The site on this nucleotide-binding universal stress UspA family protein from Brevibacterium posed a mixed chemical problem: a binder had to accommodate both acidic and aliphatic side chains on a helical face, together with an adjoining, largely polar loop.

Target sequence: MTVLCVVNDDDLGREVFGAGQQAATALGTRTVVAAVRGERPNAEFGLEIVTLPEHQDEADAVLDLSIETKAALIVVGVRRRSPVGKFLLGSAAQRIILEAEVPVLTVKEPLHG

Starting nanobody (VHH) sequence: EVQLVESGGGLVQPGGSLRLSCAASGVIDNIREMGWFRQAPGKGREFVATHYQRGNTGRTNYADSVKGRFTISRDNAGNSVYLQMNSLRAEDTAVYYCLFRTYRVGGKVKPVEYWGQGTQVTVSS

Structure prediction before any mutation:
């Protein structure tokens, strides 16, 4: 049983990772980090880091990994559409939410900082 | 070590058909995706078609340039993928590579891609 975080190396990725760590602690389980777009979190976290295949569809890759790691929860980020607009749920996140057989926790991109 | 072997390439006239086959030389566990990419001289490797299977969820995807002309299929035994290419055009000339994606290597879960050596398809009058 794991908490699977979908993480880029940016502020939203750090928020996603933090939420995943908190959820894993609450569930008494470990965190698996799926790095997308080729950038990696710092390996010093002592966590399982998996780089997703470059040309594979992101949602498929995340859903496959959730099955293979027996994830109890998937954590994904939601980016802002604009500083004053609504959040944008990307096509990969939409598919993950709809096709996952486990709960999906969304983490909203923080305002400018 | 497991290798993917393509076959079925060759020279064909415009409008003709070819059927490509790709098989693994050994057992690959947990294959989630099988597909075809192609590379014309001086160009990058481009997506052609994939067959994805996760449990009861199955999906095929095609590049726009081949939709309606190419059909991907797989052997139910799980180690072979095929590409039926109809109505071939000069721009389909390329080396075609097959791809299998899996998630098991030894005792750890990690994404792995297997690529074939390629088979030449030439469409020429």
């Amino acid at each position: 049983m794991t908490v699977l975080c979908v993480v880029n190396d940016d502020d939203l990725g750090r928020e996603v990772f933090g939420a995943g760590q908190q959820a894993a602690t609450a569930l008494g389980t470990r965190t698996v980090v799926a790095a997308v777009r080729g950038e990696r979190p710092n390996a010093e976290f002592g966590l399982e880091i998996v780089t997703l295949p470059e040309h594979q569809d992101e949602a498929d890759a995340v859903l496959d990994l959730s099955i293979e790691t027996k994830a109890a929860l998937i954590v994904v980020g939601v980016r802002r559409r604009s500083p004053v607009g609504k959040f944008l749920l990307g096509s990969a996140a939409q598919r993950i939410i709809l096709e996952a057989e486990v709960p999906v926790l969304t983490v909203k991109e923080p305002l400018h900082g | 070590e497991v290798q993917l072997v393509e076959s079925g390439g060759g020279l064909v006239q415009p409008g003709g058909s070819l059927r490509l086959s790709c098989a693994a030389s050994g057992v690959i566990d947990n294959i989630r995706e099988m597909g075809w990419f192609r590379q014309a001289p001086g160009k990058g490797r481009e997506f052609v078609a994939t067959h994805y299977q996760r449990g009861n969820t199955g999906r095929t995807n095609y590049a726009d340039s081949v939709k309606g002309r190419f059909t991907i299929s797989r052997d139910n035994a799980g180690n072979s993928v095929y590409l039926q290419m109809n109505s071939l055009r000069a721009e389909d000339t390329a080396v075609y590579y097959c791809l299998f994606r899996t998630y098991r290597v030894g005792g750890k879960v990690k994404p792995v891609e297997y690529w074939g050596q390629g088979t030449q398809v030439t469409v020429s009058s």

All structures and effects on binding were computed predictions, not laboratory measurements. Numbering is sequential along each chain, with no antibody scheme, and residues belong to the binder unless marked as the target's. Each mutant was built from and compared with the current lead, initially the starting design.

With leucine in place of Arg32 (CDR1) and phenylalanine in place of Tyr103 (CDR3), predicted affinity stood far below that of the current lead. Arg32 had formed a salt bridge with target Glu68, and Tyr103 a hydrogen bond with target Gln56. Neither new side chain could make such bonds, and no reliable complex emerged.

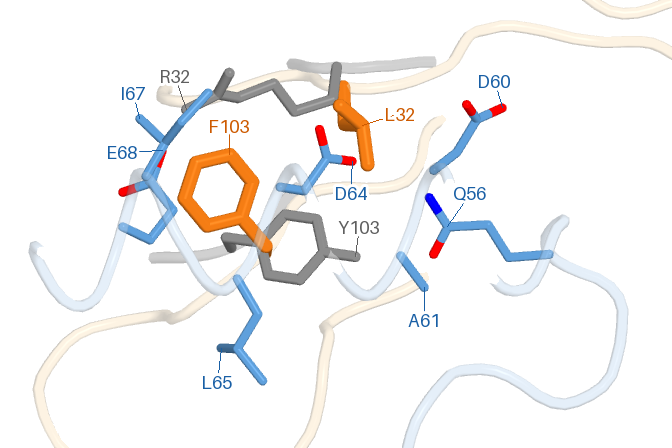
Leu32 and Phe103 laid onto the earlier pose near target Gln56, Asp64 and Glu68, with old side chains gray, new ones orange and target residues blue. Each close-up shows one of several predicted models, with close polar atoms joined by dashes; the description keeps to bonds found in a majority of the models.

Calculations indicated that phenylalanine in place of Arg54 (CDR2) strongly disfavored complex formation. Arginine had rested against target Leu63 and Ile67 while pairing with target Glu99. The mutant could not be placed confidently, suggesting that hydrophobic bulk could not replace the charge.

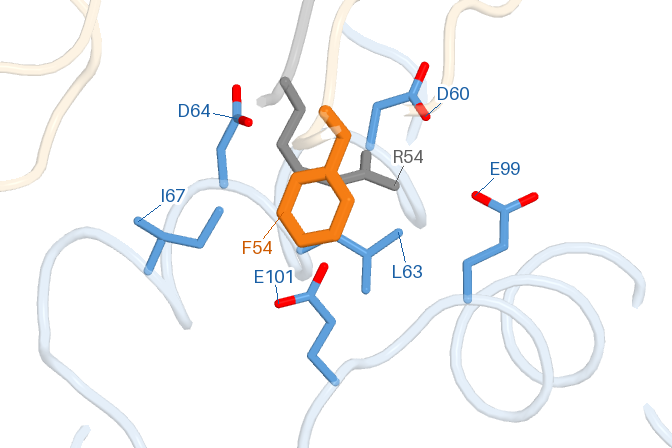
Phenylalanine in place of Arg54, near target Leu63, Ile67 and Glu99.

Relative to the current lead, proline in place of Tyr52 (CDR2) with histidine in place of Arg101 (CDR3) lowered predicted affinity. Tyr52 had contacted target Asp60 and hydrogen-bonded to target Asp64, while Arg101 had touched target Gln56. The new pose was uncertain; proline lacks the phenol and may have distorted the backbone.

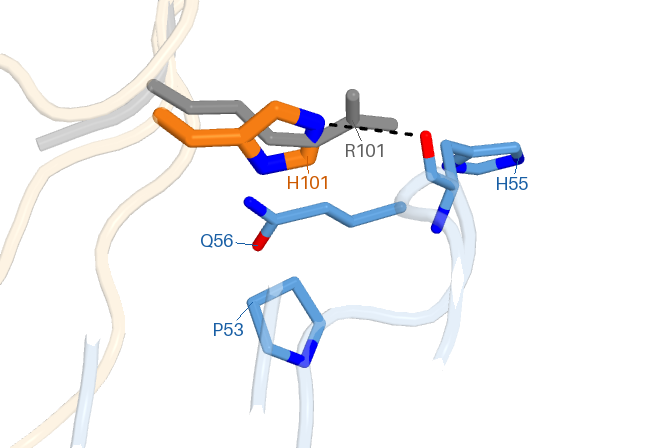
Histidine in place of Arg101, near target Pro53, His55 and Gln56.

With isoleucine in place of Arg101, predicted binding rose. Isoleucine kept the contact with target Gln56 and added target Pro53, whose nonpolar ring plausibly suited it. Elsewhere, Glu33 gained a hydrogen bond to target Gln56, Arg54 paired with target Asp60, and Tyr52 exchanged target Asp64 for target Arg95. This mutant became the current lead.

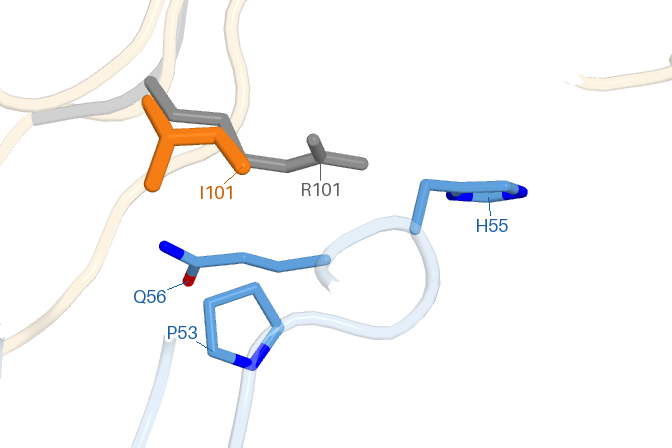
Isoleucine in place of Arg101, near target Pro53, His55 and Gln56.

Modelled affinity with serine in place of Arg54 and glutamate in place of Tyr103 stood far below the current lead's. Serine gave up salt bridges to target Asp60 and Asp64, while glutamate probably met repulsion where tyrosine had lain against target Asp64, Leu65 and Glu68. No dependable pose was found.

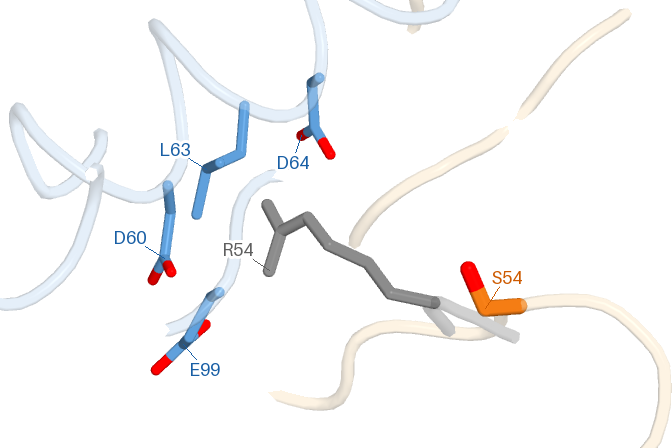
Serine in place of Arg54, laid onto the earlier pose near target Asp60, Leu63 and Asp64.

By calculation, serine in place of Pro111 and glutamine in place of Glu113, both in CDR3, greatly disfavored association. Pro111 had covered target Val50 and Pro53, and Glu113 had hydrogen-bonded to the target loop at Glu54 and His55. Losing the ring and the charge may have loosened this grip, although the mutant's geometry remained unresolved.

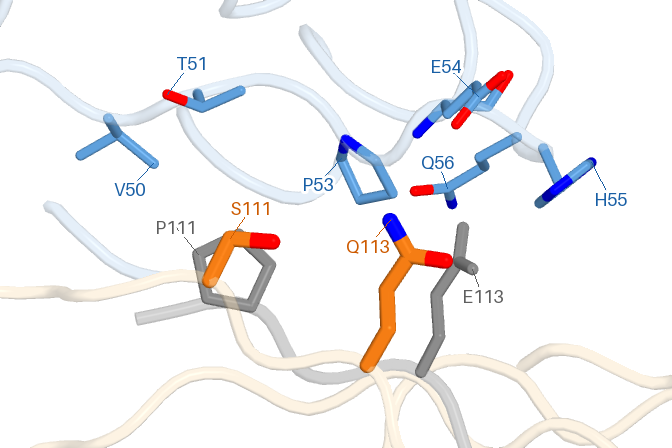
The Ser111 and Gln113 substitutions, near target Val50, Pro53, Glu54 and His55.

Leucine in place of Ile101 kept predicted affinity near baseline. Both isomers contacted target Pro53 and Gln56, suggesting that either aliphatic shape fitted, although the contacts of Glu33, Tyr52 and Arg54 that had shifted with isoleucine reverted. Ile101 was retained.

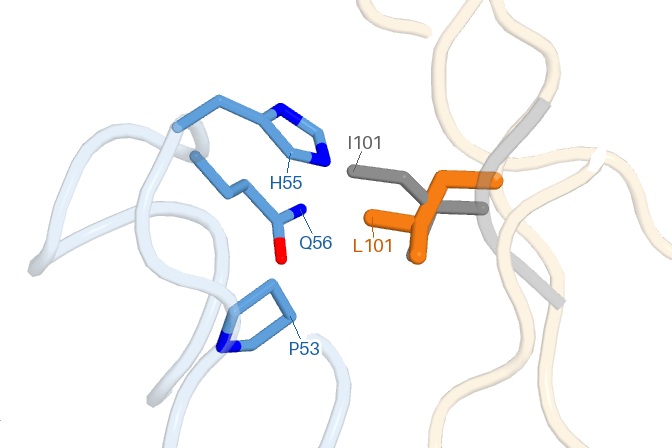
Leucine in place of Ile101, near target Pro53, His55 and Gln56.

With aspartate in place of Tyr52 and glycine in place of Tyr103, computed binding fell steeply. Aspartate put negative charge where a ring had met target Asp60, and glycine left no side chain to cover target Asp64, Leu65 and Glu68. Either could explain the lack of a credible complex.

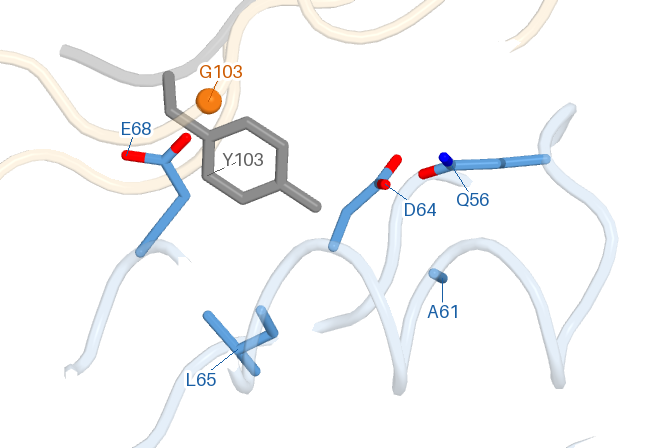
Glycine in place of Tyr103, laid onto the earlier pose near target Asp64, Leu65 and Glu68.

Predicted affinity with serine in place of Glu33 (CDR1) and aspartate in place of Val109 (CDR3) stood far below the current lead's. Serine lost the hydrogen bond to target Gln56. Valine had contacted target Leu65, Glu68 and Thr69, whereas aspartate sat near target Glu48, probably repelling it.

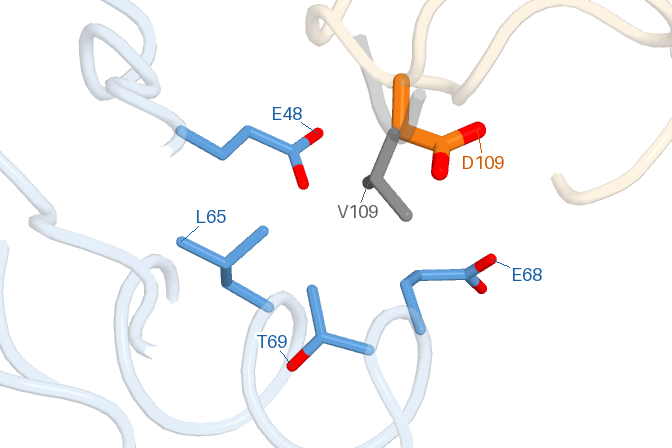
Aspartate in place of Val109, near target Glu48, Leu65, Glu68 and Thr69.

Calculations indicated that asparagine in place of both Arg59 (CDR2) and Glu113 strongly disfavored complex formation. Arg59 had paired with target Glu99, and Glu113 had bonded to the target loop. The shorter, neutral amides presumably filled these roles poorly, but no trustworthy pose was available to check.

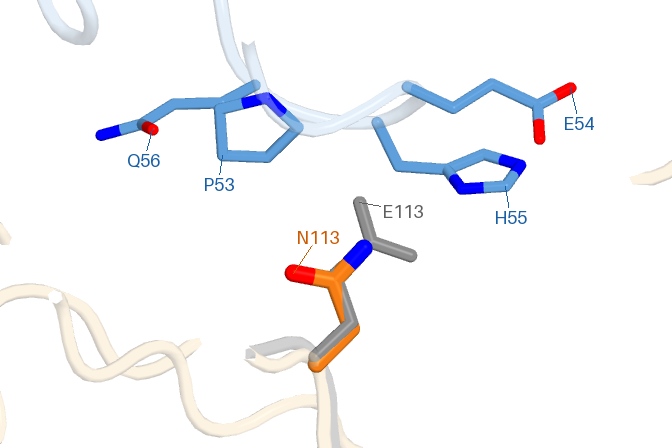
Asparagine in place of Glu113, laid onto the earlier pose near target Glu54 and His55.

Against the current lead, threonine in place of Asn56 (CDR2) with glutamate in place of Lys108 (CDR3) raised predicted affinity. Lys108 had touched target Glu48, but neither new residue made steady contact, leaving the gain without direct explanation. Tyr103 newly reached target Pro53 and Gln56, while Val109 released target Glu48, Leu65 and Thr69. Both substitutions were carried forward.

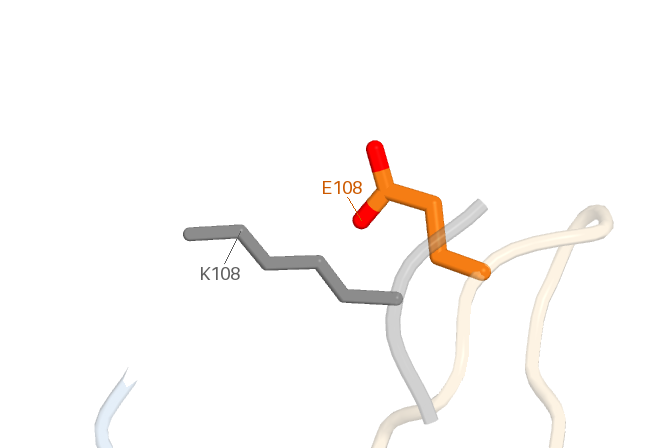
Glutamate in place of Lys108, with the old binder laid onto the new pose and no target residue close enough to draw.

With glutamine in place of Glu33 and isoleucine in place of Thr57 (CDR2), modelled binding rose. Glutamine removed a negative charge near target Asp60, plausibly easing repulsion, and hydrogen-bonded to the backbone of target His55. Position 57, previously without steady contact, grazed target Glu99, and Arg59 gained a salt bridge to target Asp60. Both substitutions entered the current lead, their contributions unseparated.

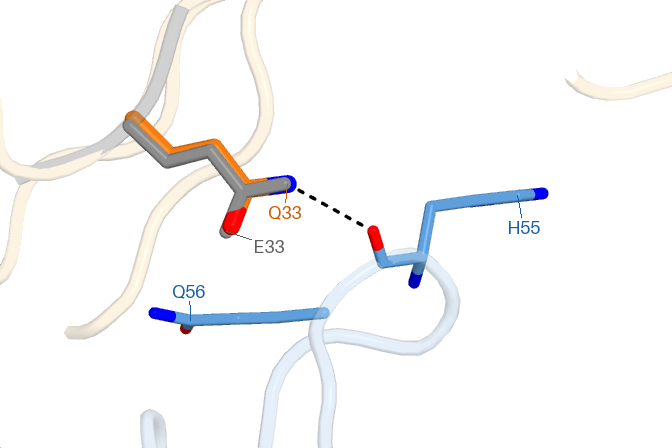
Glutamine in place of Glu33, near target His55 and Gln56.

Computed affinity with phenylalanine in place of both Leu99 (CDR3) and Tyr103 stood far below the current lead's. Leu99 had rested on target His55, which Phe99 scarcely reached. Phe103 stayed on the helix but lost target Pro53, Gln56 and Ala61, perhaps because it lacked the hydroxyl for bonding to that glutamine.

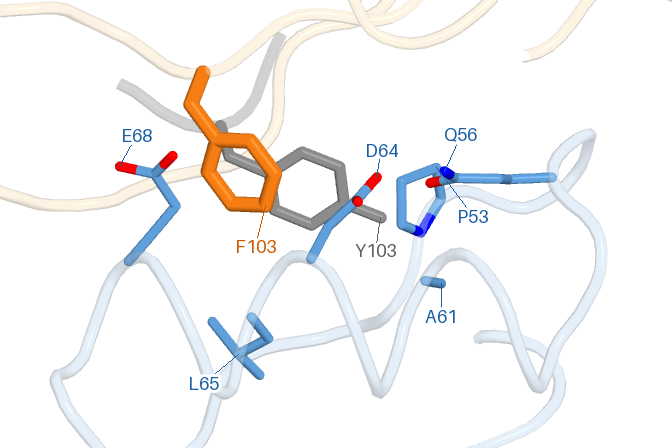
Phenylalanine in place of Tyr103, near target Pro53, Gln56, Ala61 and Leu65.

In the calculations, glutamate in place of Tyr52 with phenylalanine in place of Tyr103 heavily disfavored association. The tyrosines had hydrogen-bonded to target Asp64 and Gln56, respectively. No convincing pose remained, and a carboxylate facing target Asp60 and Asp64 was probably repelled.

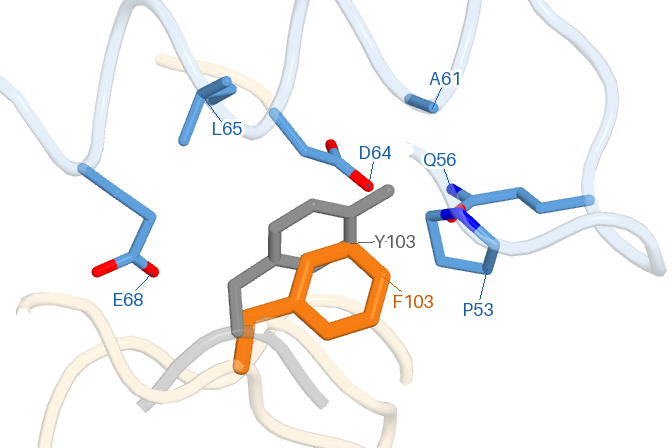
Phenylalanine in place of Tyr103, near target Gln56, Asp64 and Glu68.

Compared with the current lead, glycine in place of Gln33 with phenylalanine in place of Arg104 (CDR3) sharply lowered expected affinity. Glycine lost the bond to target His55. Phenylalanine merely brushed target Glu68, which arginine had held through a salt bridge and a backbone hydrogen bond.

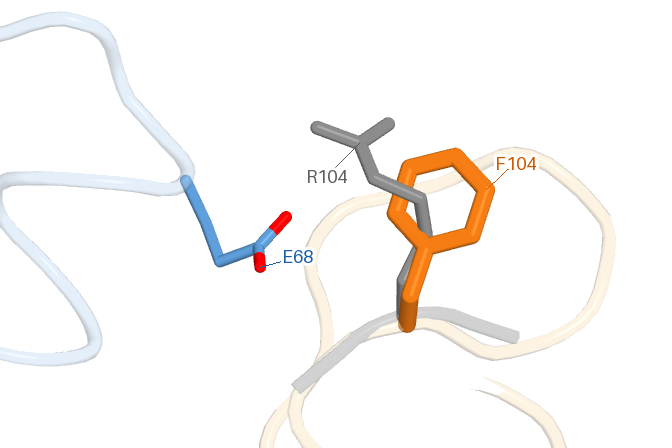
Phenylalanine in place of Arg104, near target Glu68.

With phenylalanine in place of Leu99 and leucine in place of Ile101, predicted binding fell steeply. Their contacts with target Pro53, His55 and Gln56 persisted and did not explain the drop. Because Leu101 had been tolerated earlier, the bulkier Phe99 may have displaced CDR3: Tyr103 lost target Ala61, and Arg104 its bond to the backbone of target Glu68.

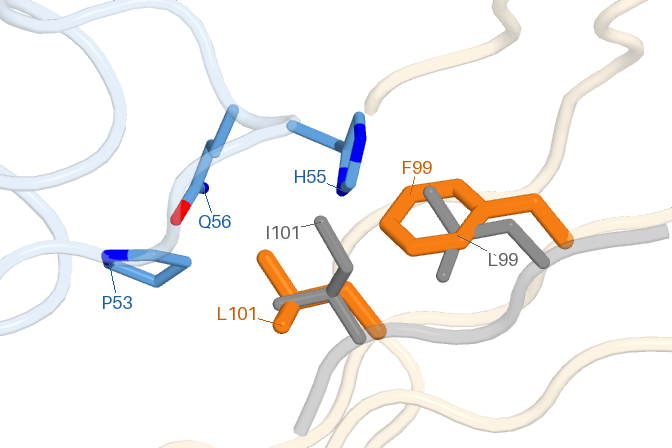
The Phe99 and Leu101 substitutions, near target Pro53, His55 and Gln56.

Predicted affinity with leucine in place of Tyr103 stood below that of the current lead. Tyrosine had spanned the target's loop and helix, whereas leucine reached only target Asp64 and Glu68, apparently being too short to bridge them. Asn30, Arg54 and Arg104 also lost polar contacts.

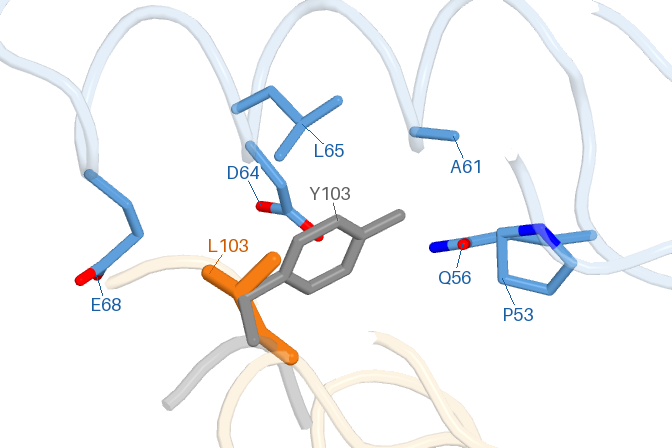
Leucine in place of Tyr103, near target Gln56, Asp64, Leu65 and Glu68.

The best design carried Gln33, Thr56, Ile57, Ile101 and Glu108. Its predicted binding was far better than the starting design's, with moderate confidence in the interface.

Final sequence: EVQLVESGGGLVQPGGSLRLSCAASGVIDNIRQMGWFRQAPGKGREFVATHYQRGTIGRTNYADSVKGRFTISRDNAGNSVYLQMNSLRAEDTAVYYCLFITYRVGGEVKPVEYWGQGTQVTVSS

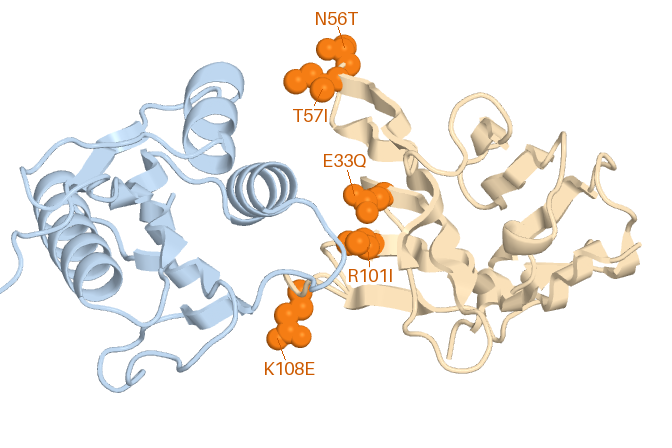
The final complex, with the target pale blue, the binder pale orange and side chains that differ from the start as orange spheres.

Overall, the predictions favored arginines at binder positions 32, 54, 59 and 104, facing the acidic patch of target Asp60, Asp64, Glu68 and Glu99. They also favored tyrosines at 52 and 103, which combined packing with hydrogen bonding. Along the target's Pro53 to Gln56 loop, the preferred binder offered aliphatic side chains at 99 and 101, proline at 111, and hydrogen-bonding partners in Gln33 and Glu113. Only positions 54, 101 and 103 were varied alone, so the other preferences were less certain. The changes to avoid, by these predictions, were acidic side chains at 52, 103 or 109, aromatic bulk at 99, and removal of the interface arginines or of the Tyr103 phenol.